# A helical minibinder against a bacterial thioredoxin domain-containing protein

The starting design was a 93-residue minibinder that laid its third and fourth helices across its target, a bacterial thioredoxin domain-containing protein.

Target sequence: MSTLRPGSALPVGGAFDLVDHDGRPVTHETFRGAYALVFFGFTHCRVVCPRALGRLSTVLGLLGPDAARMQPLYITVDPERDHPSVMKAFLARWPGFLGLTGSREQIEAAKAAFHVFARRRDDPEDPNGYAVPHTAITYVIDPEGVCVDHFTDALSADEVAERLRTLIARNHRLNASEAGE

Starting binder sequence: SLEALAEEVKDRGSDDPEYHRRVWARAGELLEELKAQAERGEVSRSDLDDVYRAIFQIADQVLSRVSFEEFFEHVKKYHEAMLELDEIEDEAQ

Predicted complex (target, then binder):
Amino acid sequence: MSTLRPGSALPVGGAFDLVDHDGRPVTHETFRGAYALVFFGFTHCRVVCPRALGRLSTVLGLLGPDAARMQPLYITVDPERDHPSVMKAFLARWPGFLGLTGSREQIEAAKAAFHVFARRRDDPEDPNGYAVPHTAITYVIDPEGVCVDHFTDALSADEVAERLRTLIARNHRLNASEAGE
Amino acid sequence: SLEALAEEVKDRGSDDPEYHRRVWARAGELLEELKAQAERGEVSRSDLDDVYRAIFQIADQVLSRVSFEEFFEHVKKYHEAMLELDEIEDEAQ
Repeated sequence: MSTLRPGSALPVGGAFDLVDHDGRPVTHETFRGAYALVFFGFTHCRVVCPRALGRLSTVLGLLGPDAARMQPLYITVDPERDHPSVMKAFLARWPGFLGLTGSREQIEAAKAAFHVFARRRDDPEDPNGYAVPHTAITYVIDPEGVCVDHFTDALSADEVAERLRTLIARNHRLNASEAGE
Repeated sequence: SLEALAEEVKDRGSDDPEYHRRVWARAGELLEELKAQAERGEVSRSDLDDVYRAIFQIADQVLSRVSFEEFFEHVKKYHEAMLELDEIEDEAQ
């Protein structure tokens, strides 16, 4: 039924129109052909975001050759501070991640498309700045642009890698079935 | 309390869809109680940091366990809980 290949009925993985950390315009269509691993964060996040990025880096290591199928994307929820060069410097610690930013309007549209809650709060450890608490969810977008899975910090790197392997295998079976076998 | 609920959800680790719906229903009841306490001046803003953490922890566990087909229902519940807590924070000391 409608759940065998999630598609237009799902509210996640919709359109976005952003700028990457090299200043290049990118959209949701730019990443067709790969599994996009979409995580929303910000560069002033001291614990949750570095932990999530570290976990994803470990997952890519566990996937071996299948890591080439993955494109990790780090979308900011704090575009006012997270300009392209700031994103690039932050992500230098995690090679392979592509930072995405944009105008406030562009980021709000992306947040809405992925149902991301993010709200600015006072930062008790930086009285001259602020923090942006947000959902620590990673979305898995398949090579056809369909959101097919998600995970949070509750899963270990081994668990995430196993989910991704299962998803790749299921996608192959599903594609073979649609092609007549 | 919401902190106690977060610990229960972490320890149980259920795949049962009805359990996760009951978790959010319970969280909503606890937030209503907290809102009433805030309206009586019984809640400080510093008390709310632990509550925000508890709701993040609940969402972390639930969203990792629900099926993809049910995922958006639970994201909406989480979003609603955070908005309610923002309102409570506005009323807190």

On helix 3, the binder's Phe56 rested on target Pro133 and its Leu63 on Ile137, while Asp60 and Ser64 hydrogen-bonded to Thr152. On helix 4, Phe71 met target Ile137, Tyr139 and His150, and His79, Met82 and Leu83 gathered around Phe117. The binder's Asp49, Asp86 and Glu89 formed salt bridges in the region of target Arg119 and Arg121.

All structures, and all verdicts on whether a swap helped, hurt or preserved binding, came from computation rather than experiment. Each mutant was built on the running best and compared with it.

## The nonpolar faces of helices 3 and 4

F56E+F72H was predicted to destabilize the complex, and no reliable pose emerged. The binder's Phe56 had lain against target Pro133, and Phe72 against Leu10, Val12 and His115. Polar replacements may have been costly to bury, although neither swap was tested alone.

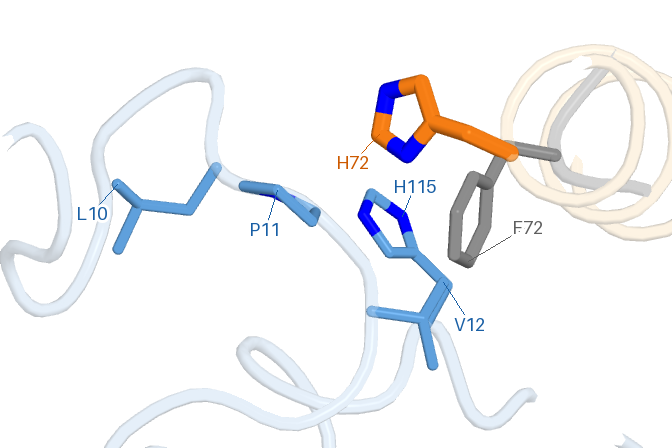
F72H near target Leu10, Pro11, Val12 and His115, with the old side chain gray, the new one orange and target residues blue. The close-ups each come from a single predicted structure, whose polar contacts are dashed; the discussion ignores those that don't recur across predictions.

V75G+Y78M+L83Q made little difference to predicted binding. In the binder, Gly75 only grazed target His115, where valine had packed, and Gln83 gave up leucine's contact with Phe117. Met78 leaned on Phe117 instead of Thr135, perhaps compensating. The starting design remained the running best.

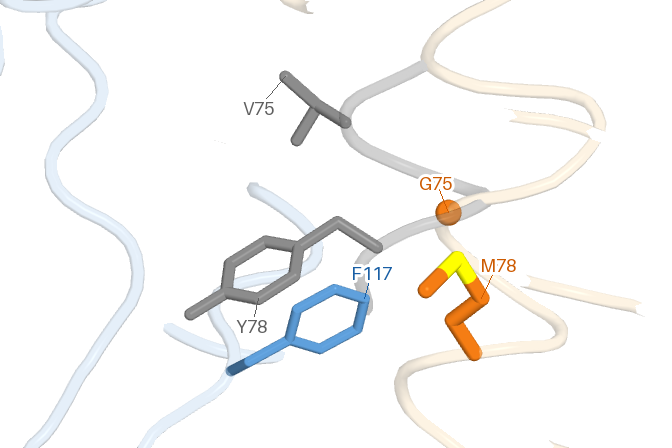
Y78M and V75G near target Phe117, with the old binder overlaid on the new pose.

In the predictions, M82R+E89W performed far worse than the running best and could not be placed with confidence. The binder's Met82 had packed against target Phe117, and Glu89 had paired with Arg119 and Arg121. Adding a positive charge and removing a negative one near those arginines may have been unfavorable, as may tryptophan's bulk.

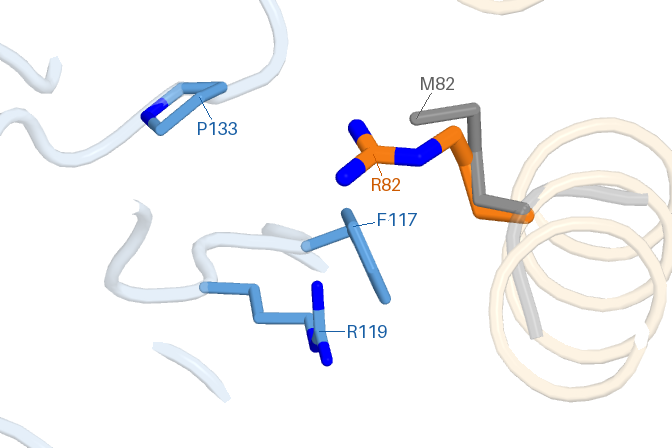
M82R overlaid on the earlier pose, near target Phe117, Arg119 and Pro133.

## The center around target Ile137 and Thr152

Q61M+L63F stabilized the modelled complex and became the running best. The binder's Met61, like the glutamine before it, hardly reached target Ala154. Phe63 kept leucine's packing on Ile137 and its backbone hydrogen bond to His150, plausibly filling the site more fully. Elsewhere, binder Tyr52 and Phe56 gained contact with target Phe117. Credit belonged to the pair of swaps.

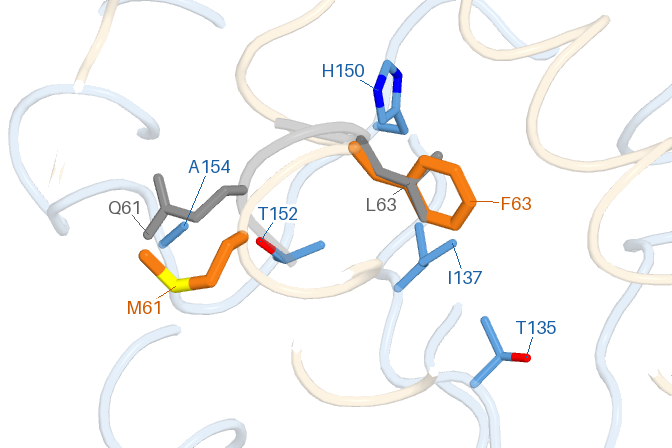
L63F and Q61M near target Thr135, Ile137, His150, Thr152 and Ala154.

F63Y+F71I was expected to impair binding severely, and it yielded no trustworthy pose. Both binder phenylalanines had touched target Ile137, and Phe71 also reached Tyr139 and His150. Tyrosine may have buried a hydroxyl without a partner, or the shorter, branched isoleucine may have left a gap.

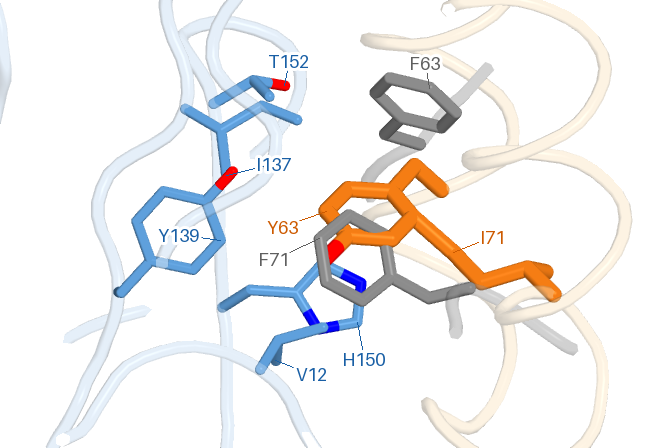
F63Y and F71I near target Val12, Ile137, Tyr139, His150 and Thr152.

D49E+D60H+R65W was computed to perform worse than the running best. The binder's Glu49 preserved the salt bridge to target Arg121, but His60 traded a backbone hydrogen bond to Thr152 for a bond to the backbone of Ala136. Trp65 lost arginine's hydrogen bond and packing at Ala154. Binder Tyr52 and Phe56 also left Phe117, suggesting a generally looser fit.

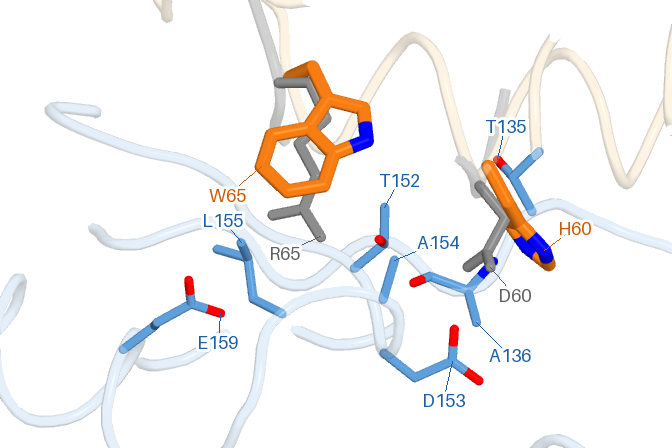
D60H and R65W near target Ala136, Thr152, Ala154 and Leu155.

## The edge along target Phe117 and Arg119

D60E+D86T left the predicted stability essentially unchanged and was not kept. The binder's Glu60 retained the backbone bond to target Thr152 and reached Arg51 for a salt bridge, but lay close to the similarly charged Asp153. Thr86 still touched Arg119 without aspartate's salt bridge. Gains and losses may have cancelled.

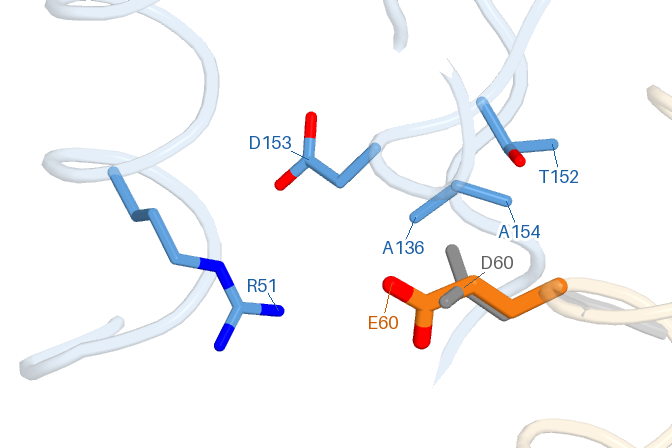
D60E near target Arg51, Thr152 and Asp153.

D86S+E89A was predicted to improve binding, and it became the running best. The binder's Ser86 stayed against target Phe117 and replaced the salt bridge to Arg119 with a hydrogen bond, while Ala89 dropped both arginine partners. Binder Asp60 gained a bond to the backbone of target Asp153, and His79 gained packing on Val116. These contacts did not clearly explain the computed gain, but exposed salt bridges often contribute little because water competes for both charges.

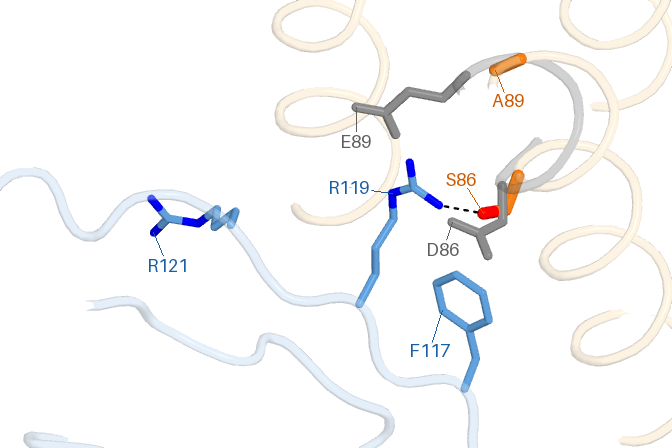
D86S and E89A near target Phe117, Arg119 and Arg121.

Against the target, the L83K mutant was predicted to fare worse than the running best. The binder's Leu83 had packed on target Phe117, which lysine only brushed, and binder Tyr78 lost a hydrogen bond to Thr135. Glutamine had also given up this packing in an earlier, neutral combination, so lysine's positive charge may have added to the cost.

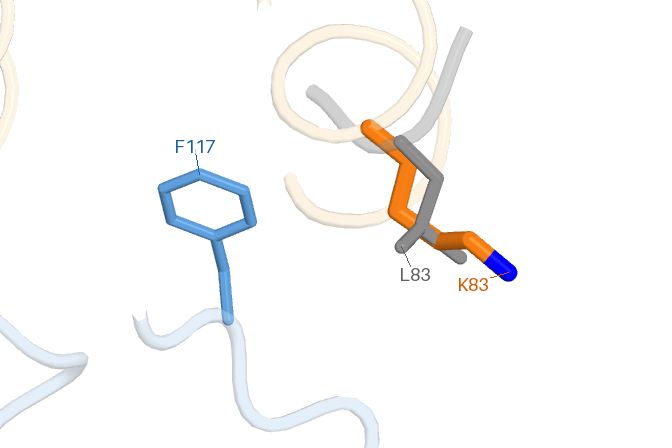
L83K beside target Phe117.

## Helix 4 and the surface around target His115

F72P+H79Y strongly destabilized the computed complex, and its pose was uncertain. The binder's Phe72 had covered target Pro11 and Val12. His79 had packed along His115, Val116 and Phe117, hydrogen-bonding to the Val116 backbone. Both sites changed shape at once, and without a dependable structure neither swap could be blamed.

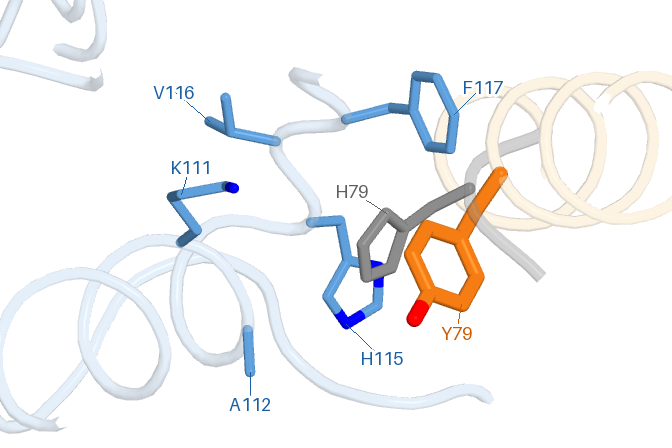
H79Y near target Lys111, Ala112, His115, Val116 and Phe117.

F68K+M82W greatly weakened predicted binding, again with no convincing pose. Phe68, in the binder's loop between the two helices, had rested on target Val148 and Asp149, and Met82 on Phe117. Lysine offered no flat face to lay on the strand, and tryptophan may have crowded a site that suited a slender chain.

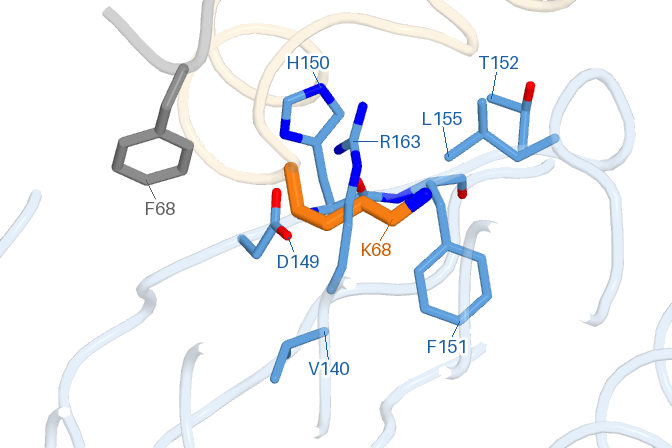
F68K overlaid on the earlier pose, near target Asp149, His150, Phe151 and Arg163.

W24L+R53E+V75I outperformed the running best in the predictions and took its place. Binder positions 24 and 53 had no persistent target contact before or after. Ile75 kept valine's packing on target His115 and extended it to Ile137. That extra reach was the most visible explanation, though the other swaps could have acted through folding or overall charge.

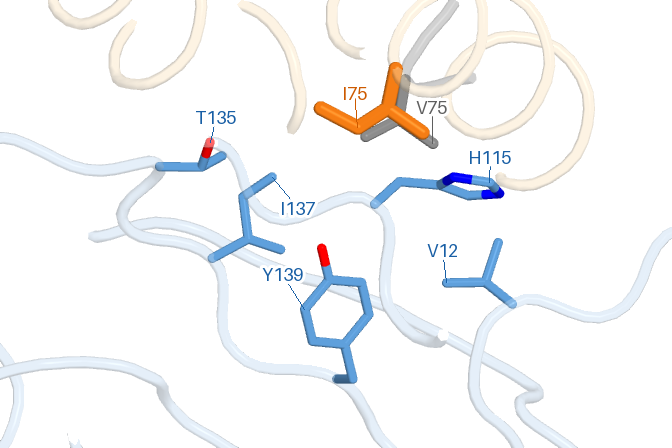
V75I near target Val12, His115, Thr135, Ile137 and Tyr139.

H79Y alone was predicted to stabilize the complex and was carried forward. The binder's His79 had by then touched target His115 and Phe117; the larger tyrosine kept both and added Ala112 and Val116. This single swap suggested that broader coverage of the patch paid. The earlier failure with F72P had therefore depended on the accompanying swap or the surrounding sequence.

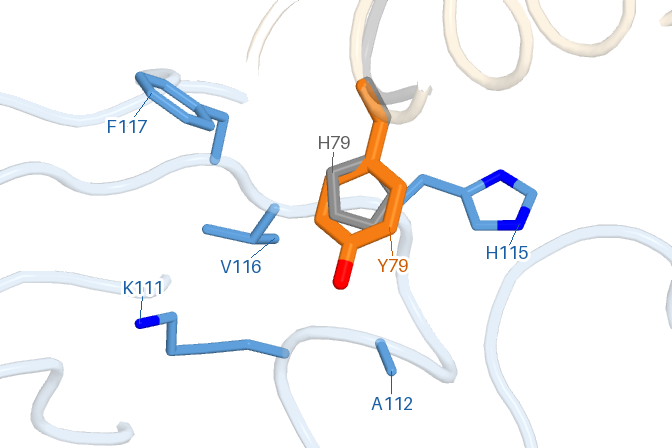
H79Y near target Lys111, Ala112, His115, Val116 and Phe117.

## The flanks near target Pro133, Arg121 and Val12

R45D+F56T was computed to impair binding. The binder's Asp45 turned a like-charge encounter with target Arg119 into a salt bridge and added a backbone hydrogen bond. However, Phe56 had spanned target Phe117, Pro133, His134 and Thr135, and threonine reached only Thr135. The lost packing apparently outweighed the better charge pairing.

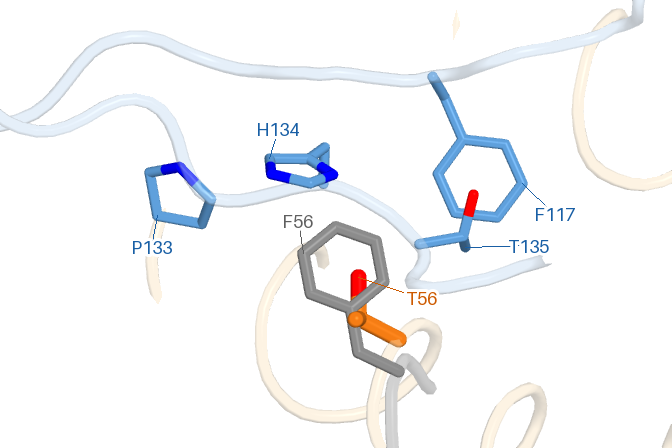
F56T near target Phe117, Pro133, His134 and Thr135.

F56N+K76Y+M82L fell far below the running best in predicted binding, and the binder adopted a different pose. Its Asn56 left phenylalanine's site and merely skimmed target Thr152 and Ala154. Tyr76 spread from lysine's partner, His115, onto Val116 and Phe117, while Leu82 lost methionine's hold on Phe117. Losing the ring at position 56 may have freed the binder to shift.

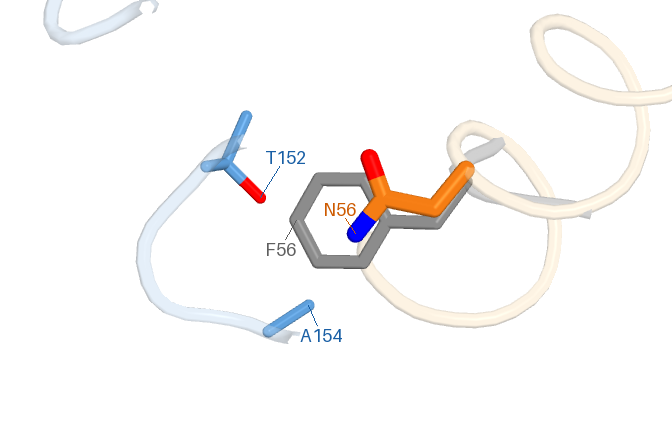
F56N near target Thr152 and Ala154, with the old binder overlaid on the new pose.

D49N+M82Q left the modelled complex about as stable as before and was set aside. The binder's Asn49 had scant contact with target Arg121, where aspartate had packed. Gln82 lay on Phe117 as methionine had, suggesting that an unbranched, uncharged chain of similar length sufficed there.

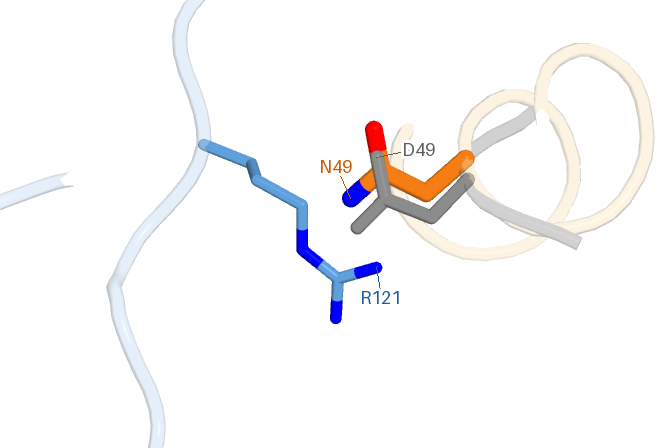
D49N beside target Arg121.

A59G+F72P was predicted to strengthen binding and became the running best. Binder position 59 only grazed target Thr152 as either residue. Pro72 kept Val12 but gave up phenylalanine's contacts with Pro11 and His115. In the adjoining loop, binder Val66 gained a backbone hydrogen bond to target His150, and Phe68 regained Val148. Proline is often tolerated near the start of a helix and may have helped seat this loop, although its effect was not separated from glycine's. The sequence that now accepted it differed from the earlier attempt by W24L+R53E+V75I and A59G.

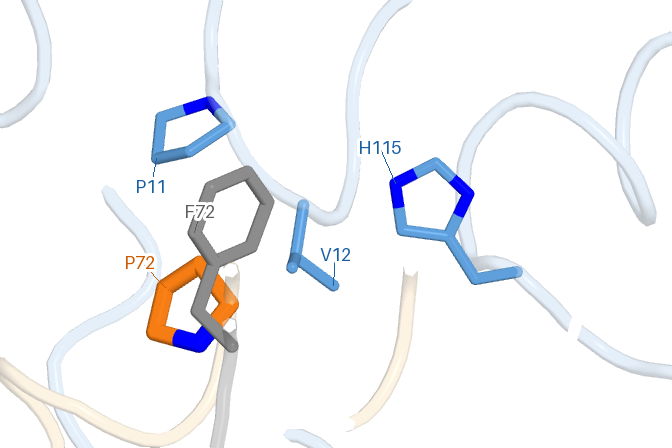
F72P near target Pro11, Val12 and His115.

## The whole interface

The best design overall carried Q61M+L63F, D86S+E89A, W24L+R53E+V75I, H79Y and A59G+F72P. Its predicted binding was far better than that of the starting design, and its interface was modelled with confidence.

Final binder sequence: SLEALAEEVKDRGSDDPEYHRRVLARAGELLEELKAQAERGEVSRSDLDDVYEAIFQIGDMVFSRVSFEEFPEHIKKYYEAMLELSEIADEAQ

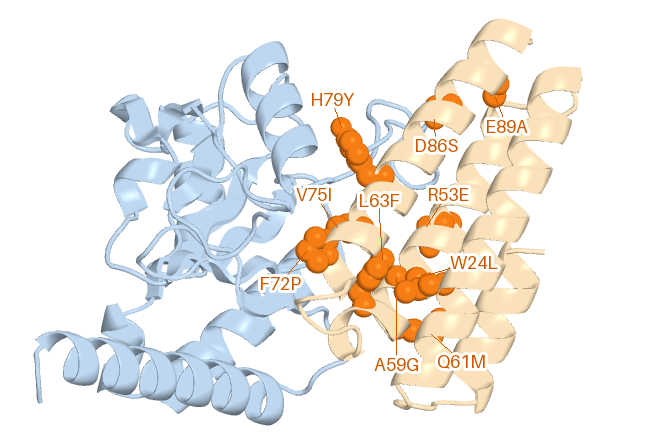
The final complex, with the target pale blue, the binder pale orange and side chains that differ from the start shown as orange spheres.

The predictions favored an aromatic core: binder Phe56 across target Phe117 and Pro133 through Thr135, Phe63 and Phe71 on Ile137, and Tyr79 along Ala112 and His115 through Phe117. Around it they favored Phe68 on target Val148, isoleucine at binder position 75, methionine or glutamine at 82 and leucine at 83. Proline suited position 72 in the final context. Hydrogen bonds to target His150 and Thr152, many from the binder's backbone, accompanied this packing, whereas small neutral residues could replace the acids at binder positions 86 and 89.

The predictions disfavored lysine at 83, and mutants that put polar residues at 56, lysine at 68, arginine or tryptophan at 82, or tyrosine at 63 with isoleucine at 71. Most of that evidence came from combined swaps, so it supported the overall preference for close aromatic packing more firmly than any rule for a single position.